The starting design is a 71-residue, three-helix minibinder, modelled against the strands and loops of an MmcQ/YjbR family DNA-binding protein from Brochothrix thermosphacta.

Target sequence: MVNAGELLKDIVSELPGAMIVHKDEWGADTFLVGGKIFAMNGTNKTGQTILTVKGLPSDNEELVELNTAISPGYYMNKTHWISILLEDESIGAPIIEKCLKQSYQLIYDKLTKKMKAEINEG

Starting design: QSLDRKLTAKERREIIQRIAKYFGKYMRENAGEEDVKPDVVEGAIVAIGSNYSDERLIRILAMLLEEEANQ

The predicted pose of the binder on its target:
């Protein structure tokens, strides 16, 4: 059976230059591309497992409106970031994959040309 | 409560604040100022204070002090 942690690792393995760095200091995994955070996997105030990702403001508004398991991002700019309750029954792999990949792309697109070239060259 | 076994309320608040400031610095450096809320430190203080034991706070402080010493 695939759990959320395995799903996230599988998705990230396909994203050029993406890496997961665990931060014991606050018990969360940070997802980085070119040294910039594109996601965080940690817990909310009640200890529930969340994934916080960047998205376009209109997409974020729709996701939050239509999904009780999705809320404006914790710690992050609430227009641009959302938090997804990974263990909620309404949250499946397709929405997690879509959101994580879109967040990666938004951050990747703002990287310098030099950094993008380094990522593509390995 | 003794200082050498459990944290006083003041010590606990100071350690939480230090961890939260480190979190805010990390977030601003790695996500950028426009992607991080201005009150990220205040939010972290609340979350850490609600969820972390004295023992965990002491362990994390030791990790942060060790990291600072290596810089």
């Amino acid at each position: 059976m695939v759990n959320a942690g395995e799903l996230l690792k599988d998705i990230v393995s396909e994203l050029p230059g993406a890496m997961i760095v665990h931060k014991d200091e606050w018990g969360a995994d940070t997802f980085l591309v070119g040294g910039k955070i594109f996601a965080m996997n940690g817990t909310n105030k009640t200890g529930q497992t969340i994934l916080t990702v960047k998205g376009l403001p209109s997409d974020n508004e729709e996701l939050v409106e239509l999904n009780t398991a999705i809320s404006p991002g914790y710690y992050m700019n609430k227009t641009h970031w959302i938090s997804i309750l990974l263990e909620d029954e309404s949250i499946g792999a397709p929405i997690i994959e879509k959101c994580l990949k879109q967040s990666y792309q938004l951050i990747y697109d703002k990287l310098t040309k030099k950094m993008k070239a380094e990522i593509n060259e390995g | 409560q003794s200082l050498d076994r459990k944290l006083t309320a003041k010590e606990r608040r100071e350690i939480i604040q230090r961890i939260a400031k480190y979190f805010g610095k990390y977030m601003r450096e790695n996500a950028g100022e426009e992607d991080v809320k201005p009150d990220v430190v205040e939010g972290a203080i609340v979350a850490i204070g609600s969820n972390y034991s004295d023992e965990r706070l002491i362990r994390i402080l030791a990790m942060l002090l060790e990291e600072e010493a290596n810089q």

All structures and binding effects described here come from computational prediction, with nothing measured at the bench.

The binder's first helix lays Y22, F23 and Y26 around target W26, while its M27 rests on target I37, M40 and M76. The following loop runs along target Y75 to N77, and binder D35 forms a salt bridge with target K54. Helix 2 makes light contact at target Y75, and helix 3 sits by the target's acidic D24 and E25. Each variant is compared with the reference, the best design so far.

## Variant 1: positions 27, 34 and 52

With M to A at position 27, E to R at 34 and Y to T at 52, predicted binding is far weaker. No reliable pose emerges, so only the old contacts offer clues. The swaps remove the methionine lying on target I37, M40 and M76, the acid paired with target K110, and the ring against target W26. Any of these losses could matter.

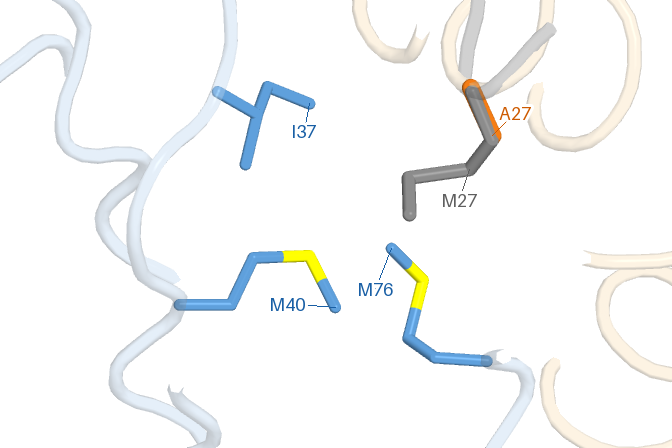
M to A at 27, overlaid on the earlier pose, with the old side chain gray, the new one orange, and target I37, M40 and M76 blue. Only one of the repeated predictions is pictured each time, with dashes for its possible hydrogen bonds; the discussion ignores those that don't recur across predictions.

## Variant 2: positions 44 and 60

Combining A to L at position 44 with I to H at 60 gives a design that ranks lower. Binder A44 grazes target Y75 in the reference, and I60 leans on target E25. The variant cannot be placed with confidence, leaving the cause open.

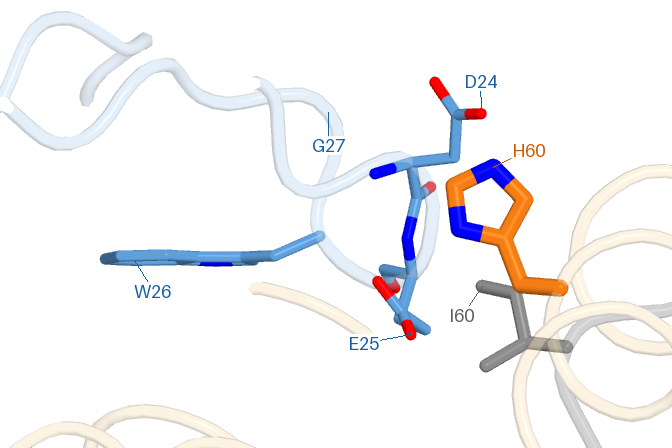
I to H at 60, beside target D24 to G27.

## Variant 3: position 47

Swapping A to T at position 47 is predicted to stabilize the complex. Alanine on helix 2 hardly reaches target Y74 and Y75, whereas threonine hydrogen-bonds to both. Nearby, binder V46 gains contact with target K45, and binder N51 bonds to the backbone of target N44 and G47. A small hydroxyl group seems to help seat this helix, and T47 joins the reference.

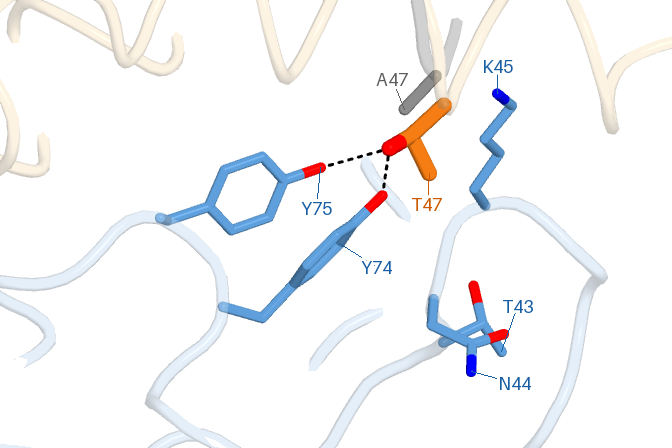
A to T at 47, with target N44, K45, Y74 and Y75.

## Variant 4: position 23

The variant with F to W at position 23 is predicted to bind worse. Both rings touch target W26 and Y75, but tryptophan loses target M40, and binder K37 loses its backbone hydrogen bond to target Y75. The larger ring probably fits this hydrophobic site less well and disturbs the neighboring loop.

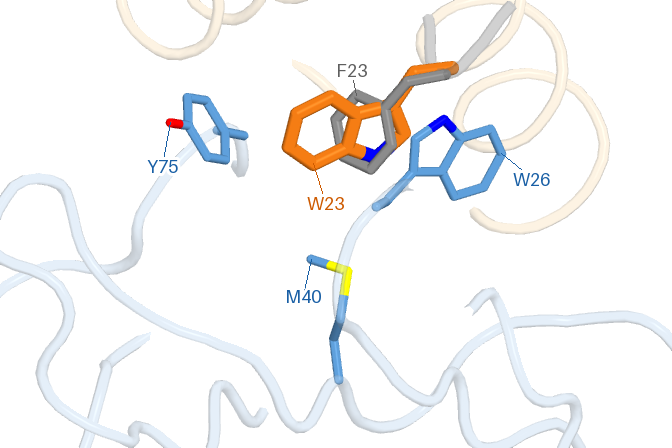
F to W at 23, among target W26, M40 and Y75.

## Variant 5: positions 19, 35 and 40

Here I to S at position 19, D to P at 35 and V to I at 40 come together, and the result is inferior by the score. Serine gains hydrogen bonds to target E25 and W26, but the pose shifts and the binder loop loses its bonds to target K54, Y75, N77 and W81. Binder I40 only skims target Y75. Proline, lacking both a charge and a backbone NH, is a plausible but unproven cause.

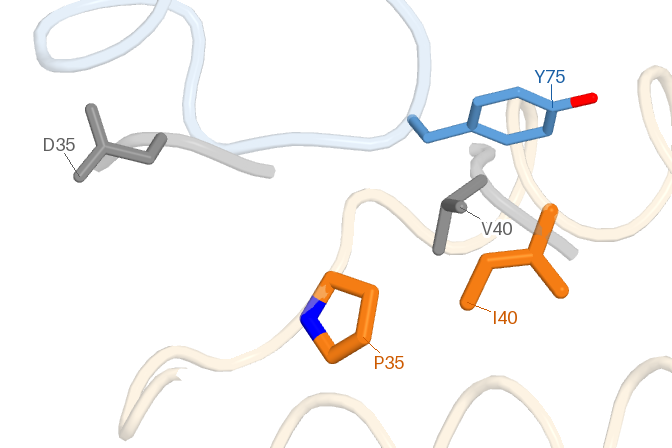
D to P at 35 and V to I at 40 near target Y75, with the old binder overlaid on the new pose.

## Variant 6: position 50

Changing S to N at position 50 leaves predicted binding about the same. Asparagine reaches from helix 2 to bond with the backbone of target K45, a residue serine scarcely meets. Such a bond may do little more than replace one to water.

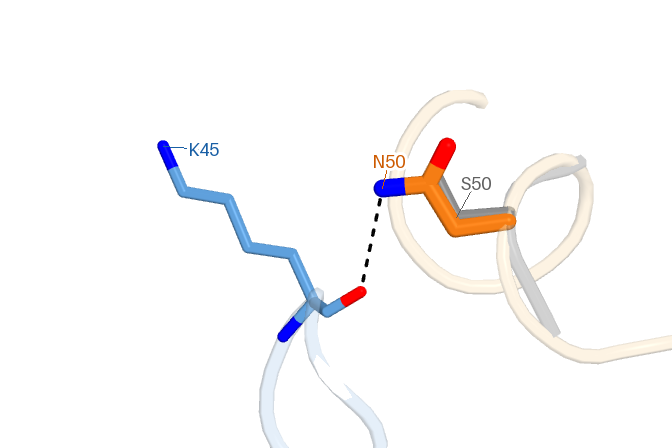
S to N at 50, next to target K45.

## Variant 7: position 35

On its own, D to H at position 35 is predicted to destabilize the complex. Histidine keeps the hydrogen bonds to target N77 and W81 and still touches target K54, but the salt bridge is gone. That points to negative charge as the useful feature at this loop position.

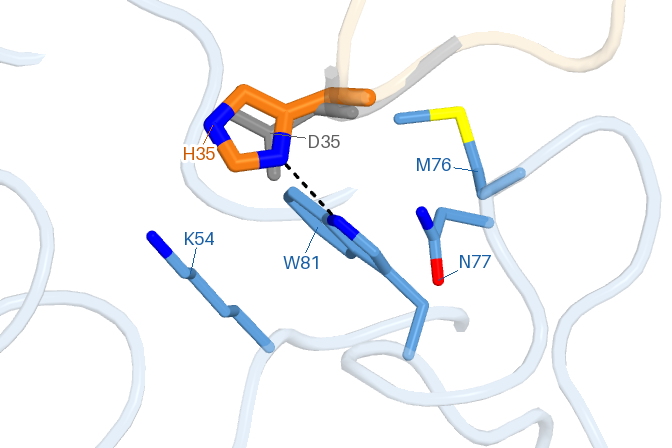
D to H at 35, with target K54, N77 and W81.

## Variant 8: positions 52 and 60

A design with Y to W at position 52 and I to A at 60 ranks about level with the reference, which stays. Tryptophan trades tyrosine's hydrogen bonds to the backbone of target W26 and G27 for packing across E25 and W26. Alanine still touches target E25, though binder L64 no longer does. Either both swaps are tolerated or their effects cancel.

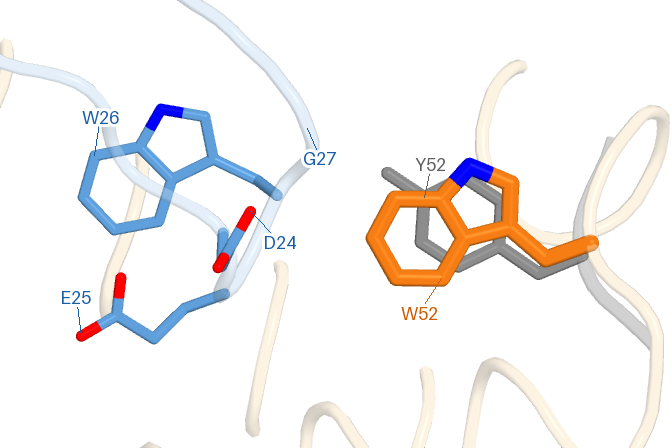
Y to W at 52, alongside target D24 to G27.

## Variant 9: position 43

After G to I at position 43, predicted binding is far stronger. Glycine offers almost nothing to target Y75, while isoleucine lies against both Y74 and Y75. Binder K37 also gains a bond to the backbone of target G73. Covering two aromatic rings with a hydrophobic side chain likely explains the gain, and replacing glycine may steady helix 2 as well. This becomes the reference.

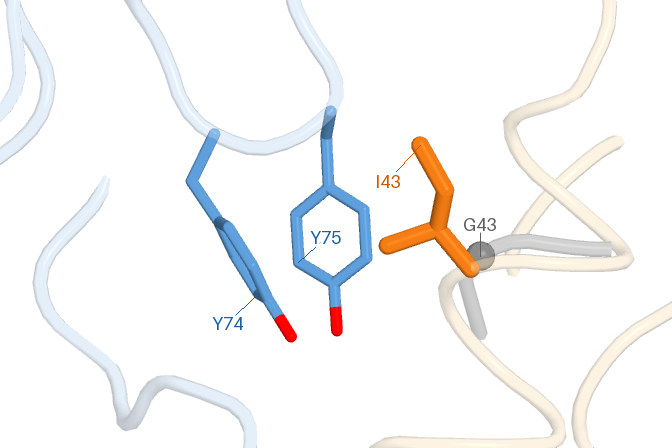
G to I at 43, facing target Y74 and Y75.

## Variant 10: positions 22 and 35

Pairing Y to A at position 22 with D to E at 35 yields a variant that ranks higher. Alanine gives up most of the contact with target W26, while glutamate repeats aspartate's interactions with target K54, N77 and W81. The contacts do not explain the gain, and neither swap can be credited alone. Both carry forward.

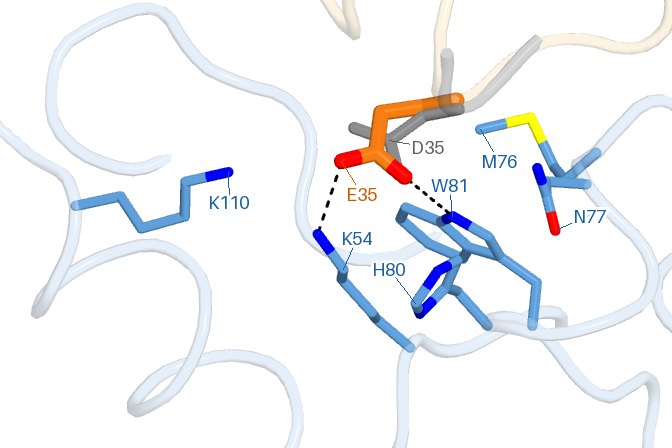
D to E at 35, with target K54, N77, W81 and K110.

## Variant 11: position 47

With T to E at position 47, the design is predicted to bind far worse. Glutamate still hydrogen-bonds to target Y74, but its neighbors let go: binder I43 loses target Y74, V46 loses target K45, and N51 loses its bond to target N44. The longer, charged side chain seems to keep helix 2 from settling closely.

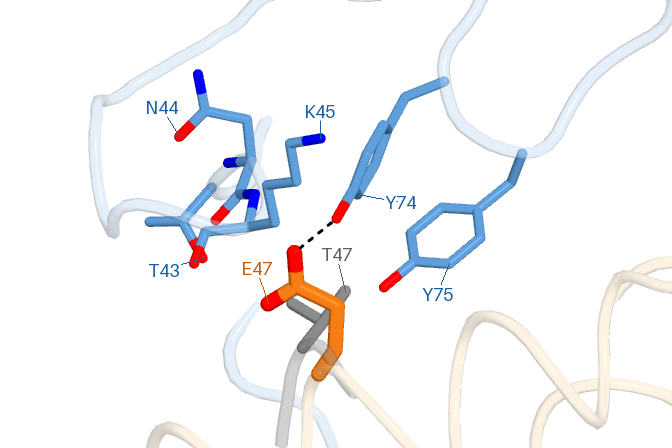
T to E at 47, near target N44, K45, Y74 and Y75.

## Variant 12: positions 19 and 22

Predicted binding is weaker with I to F at position 19 and A to W at 22. Both new rings on helix 1 contact target W26, whereas the isoleucine lay against target E25. Binder R56 gains a bond to the target backbone at E25, but binder Y52 loses one at target G27. The area around target W26 may be getting crowded.

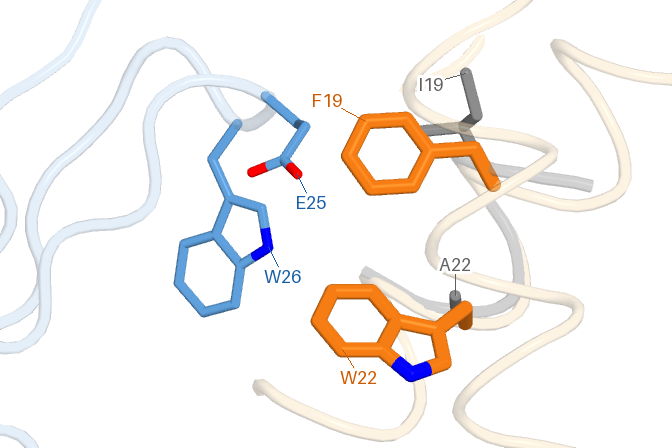
I to F at 19 and A to W at 22, by target E25 and W26.

## Variant 13: positions 26, 51 and 63

This variant carries Y to S at position 26, N to F at 51 and M to R at 63, and it ranks far lower. Serine loses tyrosine's contacts with target K23 and T30, including a hydrogen bond. Phenylalanine touches target K45 to G47 but cannot make asparagine's bonds to the backbone there. Arginine's new salt bridge with target E25 evidently does not compensate, though the blame cannot be apportioned.

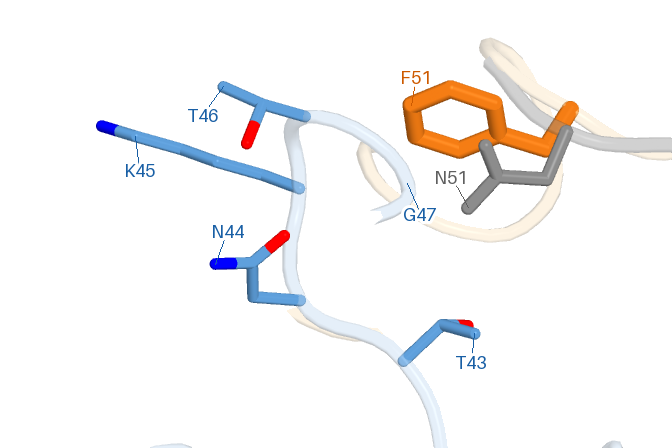
N to F at 51, beside target T43 to G47.

## Variant 14: position 50

Tried on the current reference, S to N at position 50 again makes little difference to predicted binding. The same hydrogen bond to the backbone of target K45 replaces serine's faint contact, and the reference is unchanged.

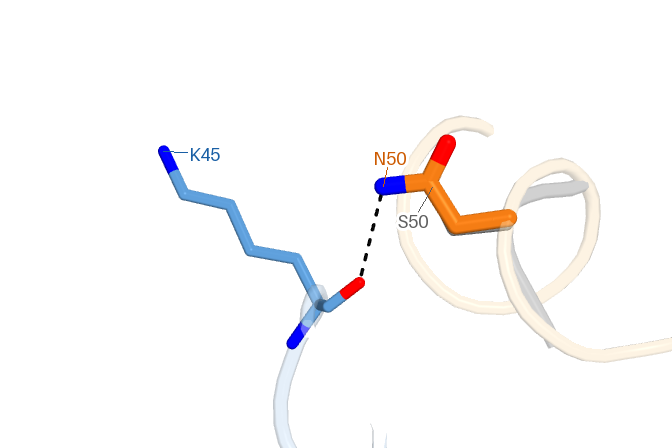
S to N at 50, with target K45.

## Variant 15: position 37

Swapping K to A at position 37 is roughly neutral by the score, so the reference stands. The bond to target G73 disappears, but alanine keeps the backbone hydrogen bond to target Y75 and still nestles against Y75 and M76. This loop position appears to work mainly through its backbone.

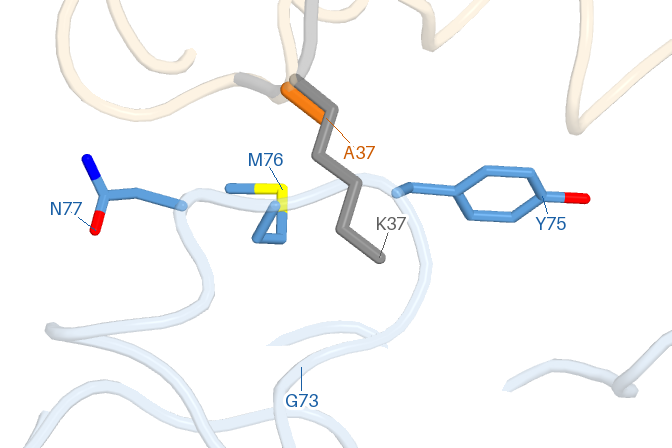
K to A at 37, along target G73, Y75, M76 and N77.

## Variant 16: positions 35, 37 and 56

Together, E to D at position 35, K to P at 37 and R to Y at 56 are predicted to destabilize the complex. Aspartate keeps glutamate's contacts, and tyrosine adds a bond to the backbone of target D24. Proline loses the bonds to target G73 and Y75, while binder V36 and V40 lose their packing. Its missing backbone NH is a reasonable suspect, since alanine is tolerated here, but the other swaps may contribute.

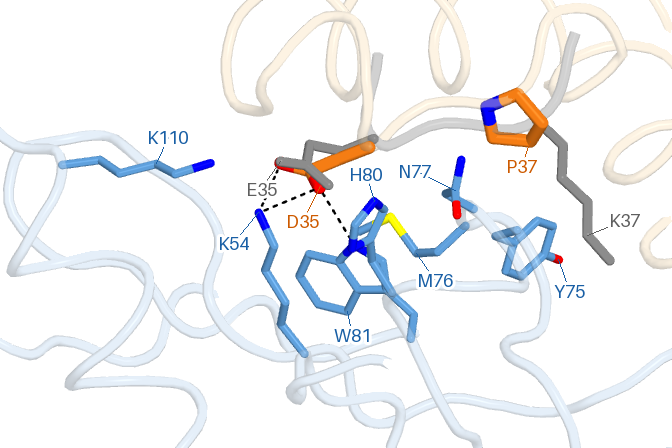
E to D at 35 and K to P at 37, with target K54, Y75, M76, N77 and W81.

## Variant 17: positions 37, 50 and 60

The combination of K to A at position 37, S to N at 50 and I to S at 60 is superior by the score. Alanine preserves the backbone pairing with target Y75, and asparagine bonds to target K45. Where isoleucine only touched target E25, serine also bonds to its backbone, and binder R56 gains a bond to the backbone of target D24. The first two swaps are neutral separately, which suggests a role for S60, although the effect could be joint. All three enter the reference.

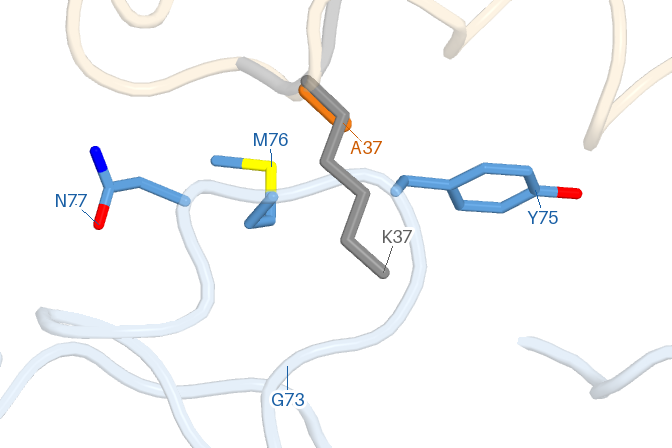
K to A at 37, beside target G73, Y75, M76 and N77.

## Variant 18: positions 43 and 52

Predicted binding holds about steady with I to V at position 43 and Y to F at 52. Valine still covers target Y74 and Y75, and phenylalanine stays on target W26 without tyrosine's hydrogen bond. Hydrophobic contact seems to be the main job at both sites. Neither swap is kept.

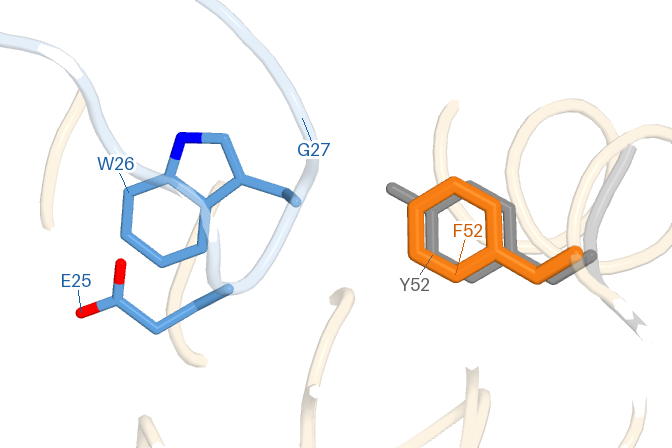
Y to F at 52, near target E25, W26 and G27.

## Variant 19: positions 23 and 43

With F to T at position 23 and I to L at 43, the variant ranks lower. Leucine retains contact with target Y74 and Y75. Threonine keeps target W26 but misses M40 and Y75, and binder M27 slips off target I37 and M76. Losing the phenyl ring is the likelier cause, though it is not tested alone.

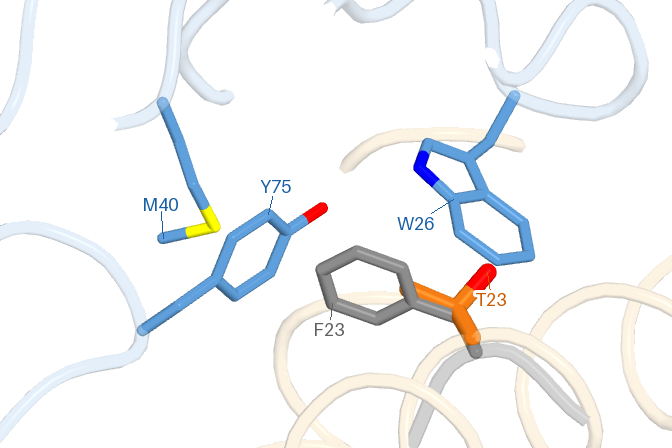
F to T at 23, among target W26, M40 and Y75.

## What this target wants

The best design overall is variant 17, which is predicted to bind far better than the start. It differs by carrying A22, E35, A37, I43, T47, N50 and S60.

Final design: QSLDRKLTAKERREIIQRIAKAFGKYMRENAGEEEVAPDVVEIAIVTIGNNYSDERLIRSLAMLLEEEANQ

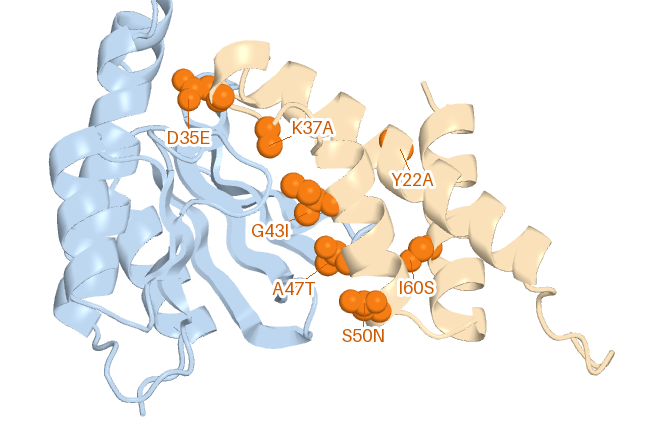
The final complex, with the target pale blue, the binder pale orange and side chains that differ from the start as orange spheres.

The predictions most clearly favor a close fit between helix 2 and target Y74 and Y75. That means a branched hydrophobic residue at binder position 43, isoleucine or perhaps valine, and a compact hydrogen-bonding threonine at 47. In the binder loop, they favor an acid at 35 facing target K54, and a free backbone NH at 37 to pair with target Y75.

On helix 1, the modelled preference is for phenylalanine at 23, between target W26, M40 and Y75. Binder Y26 and M27, along with N51 on helix 2, also look worth keeping, though that evidence comes from combined swaps. The same caution applies to an aromatic ring at 52 and a small polar serine at 60.

The predictions argue against glutamate at binder position 47, tryptophan at 23 and histidine at 35. More tentatively, they disfavor proline at 35 or 37 and a pair of bulky rings at 19 and 22.